Q: The target is enterobactin synthase component D from Spongiibacter: MLSALANTDTPSRLPYDPFLKRFSLLDLPGTAQQAVICQFDVNHYRPALFELLDIAMPAKLAGAKDSRCADYLAGRCAARQALAMAGADEVAPLRGASGEVLWPPGLQGAISHHGDHALCVVSREGFPGIDLERVMRPEVCREVAGLVGHLSERRLLRESGMPEAEAISILFSAKESLYKALFPALRHYVDFLDVGLKRFLPEQQCMELELLRCQHPERCGQRFTVHWQCCDGVVFTYLCASLS

The starting nanobody is: EVQLVESGGGVVQPGGSLRLSCAASGFTIIRDTMYWYRQAAGIERELIAYIRTGVLTDYVDSVKGRFTISRDNSENTMYLQMNSLRAEDTGLYYCAREEADVGDYSGDGGNPDHWGQGTLVTVSS

A: None of these binders has been made or tested; all structures and binding effects are predictions.

Q: Consider G110->V/N111->E in the binder's CDR3, numbering sequentially along the chain. Does it raise, lower, or preserve binding?

A: It lowers predicted binding, so the start remains the running best. There, binder N111 hydrogen-bonds to the backbone of target K60 and rests against target A64, while binder G110 has no lasting contact. The variant cannot be placed reliably on the target. Losing either the hydrogen bond or glycine's flexibility could be responsible.

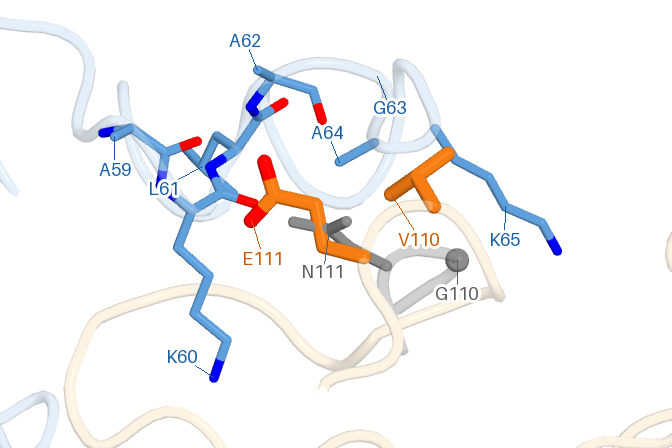
G110->V/N111->E laid onto the earlier design's pose near target K60 and A64, with old side chains gray, new ones orange and target residues blue. Dashes in these pictures mark polar contacts in a single prediction; the text goes by what most predictions agree on, which may be fewer bonds.

Q: If I30->R were made in CDR1, would binding suffer?

A: No, predicted binding would improve, and this becomes the running best. The isoleucine lies against target L147 and F192, whereas the arginine lies against target Y189. Binder L56 also gains contact with target M136 and F172. Arginine's flat, charged end often pairs well with an aromatic ring, which may explain part of the gain.

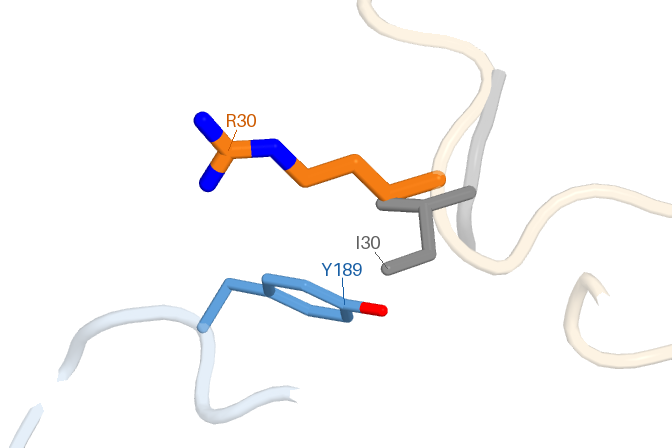
I30->R beside target Y189, with the earlier binder laid onto the variant's pose.

Q: Predict the consequence of Y105->T, in CDR3, for target engagement.

A: Probably no change in predicted engagement, so the binder keeps Y105. The tyrosine touches target R68, D71 and H113 and hydrogen-bonds to D71. Threonine instead contacts and hydrogen-bonds to target K180, while its backbone bonds to target H113. One set of interactions seems to compensate for the other.

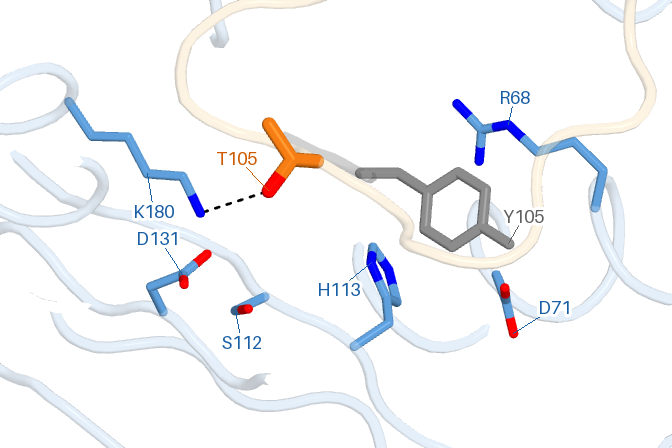
Y105->T among target R68, D71, H113 and K180.

Q: Would the R52->G/D101->E variant hurt the binder's grip?

A: Yes, it is predicted to weaken binding greatly, and neither mutation is kept. Binder R52, in CDR2, forms a salt bridge with target E133. Binder D101, in CDR3, pairs with target K60, R68 and R95 and touches G99. Glycine removes the first charge, while glutamate holds the second farther out. With no reliable pose for the variant, the blame cannot be divided.

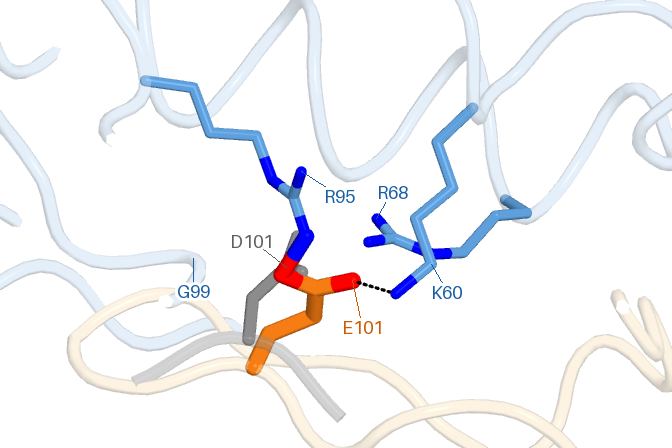
D101->E with target K60, R68, R95 and G99.

Q: Should A100->Y, in CDR3, bind worse than the running best?

A: No, it is expected to bind far better, and it is carried forward. Alanine merely brushes target S98. Tyrosine reaches a target helix, settling against E176 and Y179 and hydrogen-bonding to E176. Its ring plausibly fills unused space while its hydroxyl meets the acid. Elsewhere, binder R31 gains contact with target F192, binder T57 hydrogen-bonds to target E143, and binder D58 forms a salt bridge with target R137.

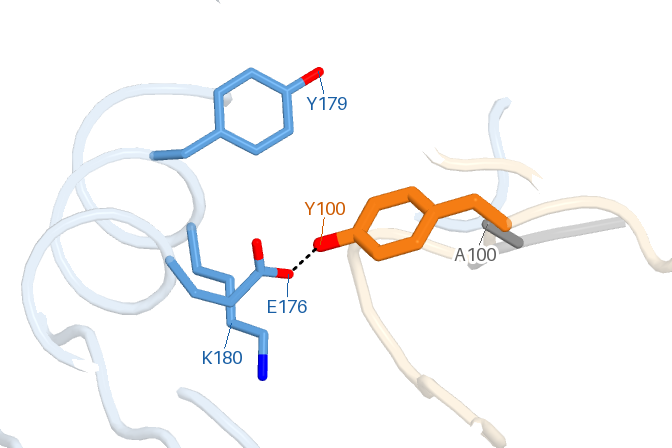
A100->Y with target E176, Y179 and K180.

Q: Does G107->S, in CDR3, compromise recognition of the target?

A: No, predicted recognition is essentially unaffected, and the running best keeps G107. Glycine makes no stable contact here, and serine only grazes target H113 and H114, apparently too lightly for its hydroxyl to be useful.

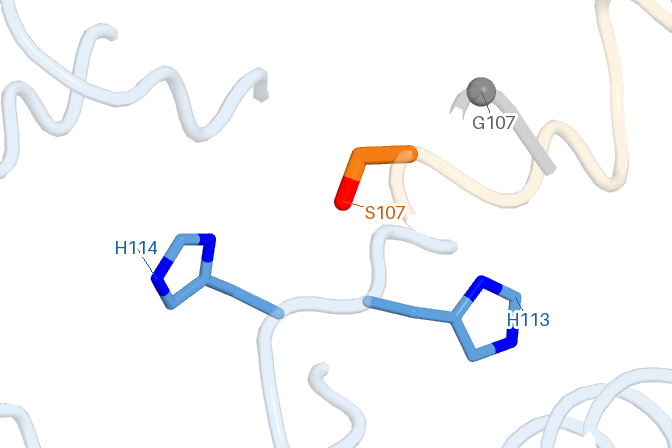
G107->S near target H113 and H114.

Q: Consider R30->E/R52->G, in CDR1 and CDR2. Does it raise, lower, or preserve binding?

A: It lowers predicted binding sharply, and the pair is dropped. Glutamate hardly reaches target Y189, where binder R30 rests. Glycine gives up the salt bridge to target E133, and binder T53 loses contact with target F172. Both variants containing R52->G fare much worse, which suggests that this arginine matters, though neither isolates it.

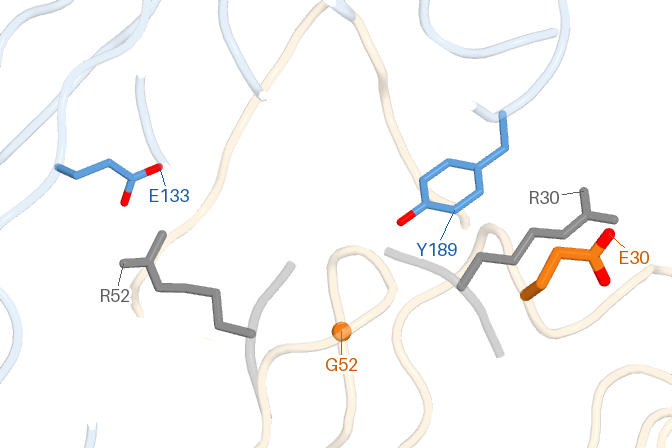
R30->E/R52->G with target E133 and Y189.

Q: If Y59->N/D104->I were made, would binding suffer?

A: Yes, modelled binding would suffer, so the running best stands. In CDR2, asparagine loses the hydrogen bond from binder Y59 to target E143. In CDR3, binder D104 holds target R68 through a salt bridge and a backbone hydrogen bond, bonds to target H113 and touches target Y72. Isoleucine only leans on target Y72 and R95. Target R68 also trades its salt bridge with binder D101 for one with binder E98. The lost polar contacts are a likely cost, but either mutation could dominate.

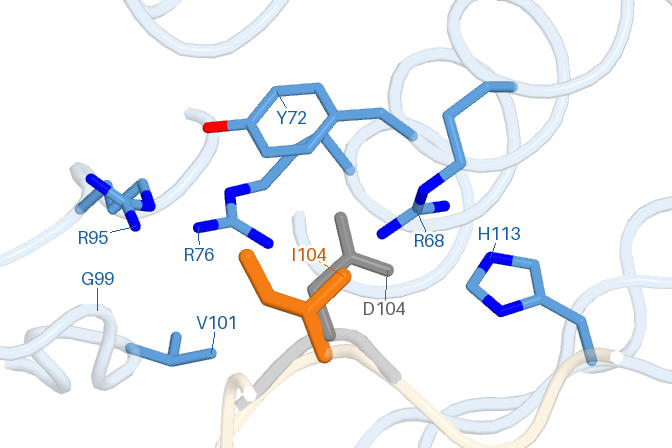
D104->I among target R68, Y72, R95 and H113.

Q: Predict the consequence of R30->I, restoring the starting CDR1 residue.

A: Weaker engagement is expected, so arginine stays. Isoleucine still touches target Y189 and adds target D191, so contact alone does not explain the drop. A positive side chain may simply suit the neighborhood of an aromatic ring and an acid better than a hydrocarbon does.

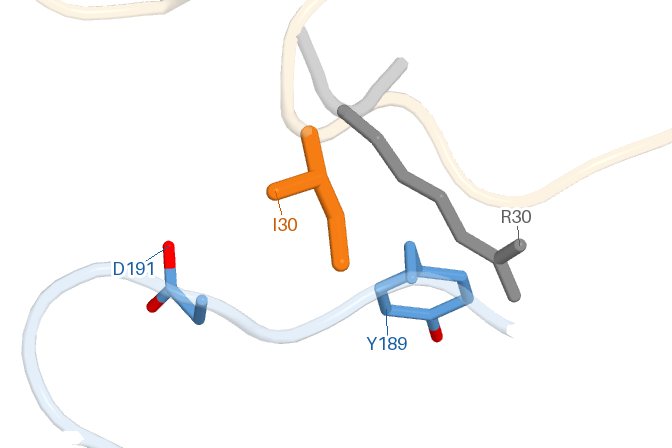
R30->I beside target Y189 and D191.

Q: Would V55->A, in CDR2, hurt the binder's grip?

A: Yes, the computed grip is far weaker, and valine is retained. It nestles against target V144, F172 and F192, a hydrophobic patch formed by helices. Alanine only skims target V144 and L147, and binder T53 comes away from target F172. Valine's branched side chain appears important for covering this patch.

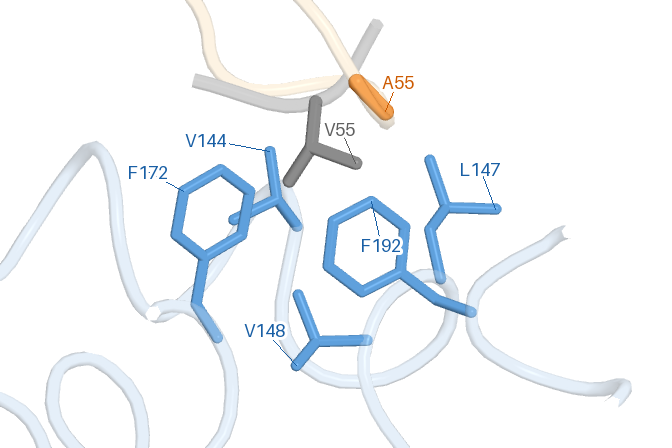
V55->A with target V144, L147, F172 and F192.

Q: Should D58->S, also in CDR2, bind worse than the running best?

A: No, it is predicted to bind about the same, and aspartate stays. Serine loses the salt bridge with target R137 and finds no steady replacement. That bridge seems to contribute little, perhaps because water competes well for both charges.

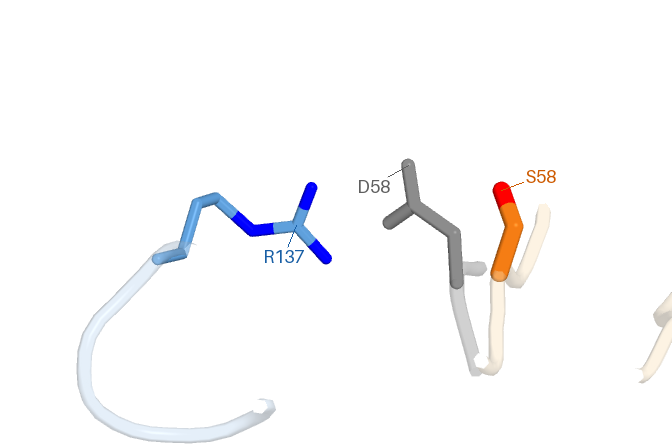
D58->S near target R137.

Q: Does G103->Y/G109->P, in CDR3, compromise recognition?

A: No, predicted recognition improves, and both mutations join the running best. Binder G103 makes a backbone-to-backbone hydrogen bond with target G99, whereas tyrosine lies across target G99, E100 and F183. Neither residue at binder position 109 makes lasting contact, though proline could stiffen the loop. Binder T53 gains contact with target E176, and binder D104 pairs with target K60. Meanwhile, binder D101 loses its bridge to target R68, and binder V102 leaves target E100. This variant cannot apportion the credit.

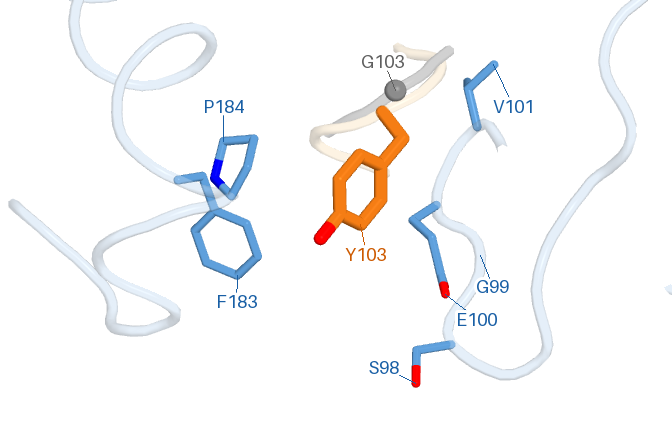
G103->Y with target G99, E100 and F183.

Q: Consider Y103->N in the binder. Does it raise, lower, or preserve binding?

A: It lowers predicted binding, so tyrosine stays. Asparagine touches target V101 in place of G99, E100 and F183. Since binder P109 is present in both designs, position 103 matters in its own right, probably because a broad ring can span the target's loop and helix.

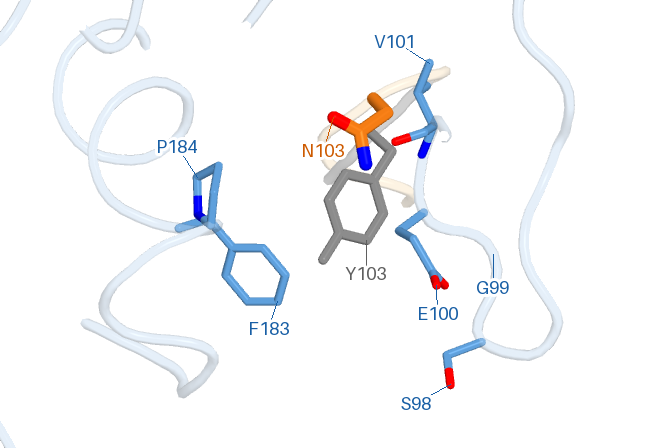
Y103->N with target G99, E100, V101 and F183.

Q: If D58->Q were made in CDR2, would binding suffer?

A: No, it is expected to hold steady, and the running best is unchanged. Glutamine, like serine, gives up the bridge to target R137 without a stable new contact. Two neutral replacements now suggest that this charge is dispensable.

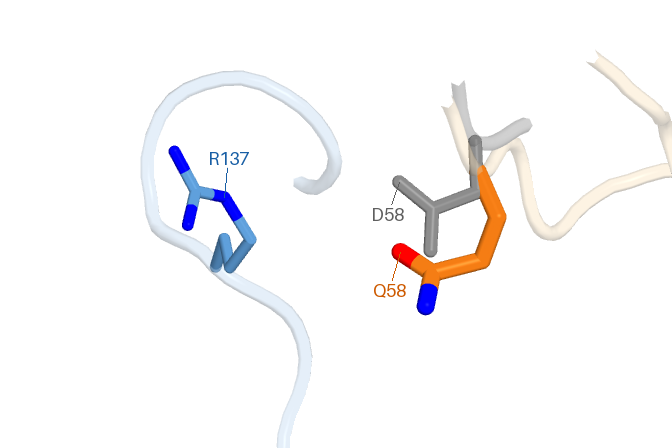
D58->Q near target R137.

Q: Predict the consequence of R30->I/Y103->F, in CDR1 and CDR3.

A: Much weaker engagement is predicted, and neither mutation is kept. Binder residue 30 switches from target Y189 to L147, while phenylalanine preserves the contacts with target G99, E100 and F183. Binder T53, D104 and S106 stop resting against target E176, Y72 and R68, respectively. R30->I alone is unfavorable in an earlier design and likely contributes. The missing tyrosine hydroxyl may add to the loss, but the contacts at that position do not show how.

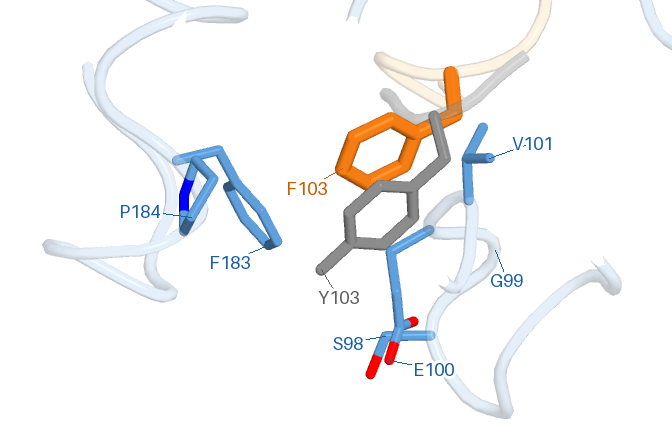
Y103->F with target G99, E100 and F183.

Q: Which design ranks highest overall?

A: The one carrying I30->R/A100->Y/G103->Y/G109->P, which is predicted to bind far better than the start and has a confidently modelled interface.

Its sequence is: EVQLVESGGGVVQPGGSLRLSCAASGFTIRRDTMYWYRQAAGIERELIAYIRTGVLTDYVDSVKGRFTISRDNSENTMYLQMNSLRAEDTGLYYCAREEYDVYDYSGDPGNPDHWGQGTLVTVSS

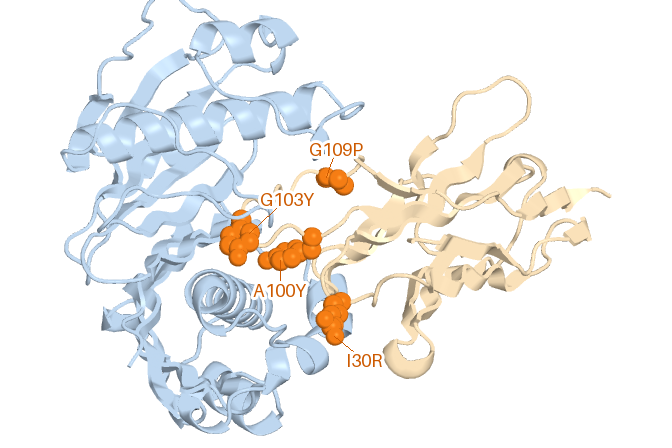
The final complex, with the target pale blue, the binder pale orange and side chains that differ from the start as orange spheres.

Q: What does this target want from a binder?

A: The predictions most clearly favor tyrosine at binder position 100, against target E176 and Y179, and a branched hydrophobic residue such as valine at 55, against target V144, F172 and F192. They also favor arginine at binder position 30, beside target Y189, and tyrosine at 103, across target G99, E100 and F183.

Complementary charges surround these in the model: binder R31 with target E176, binder R52 with target E133, and binder D101 and D104 with the target's basic patch around K60 and R68. These look worth preserving, although none is changed alone. Binder positions 58, 105 and 107 tolerate the replacements tried.

The predictions argue against shrinking binder residues 55, 100 or 103, or putting isoleucine at 30. They also disfavor the paired mutations that replace binder R52, D101, D104 or N111 and disturb their polar contacts.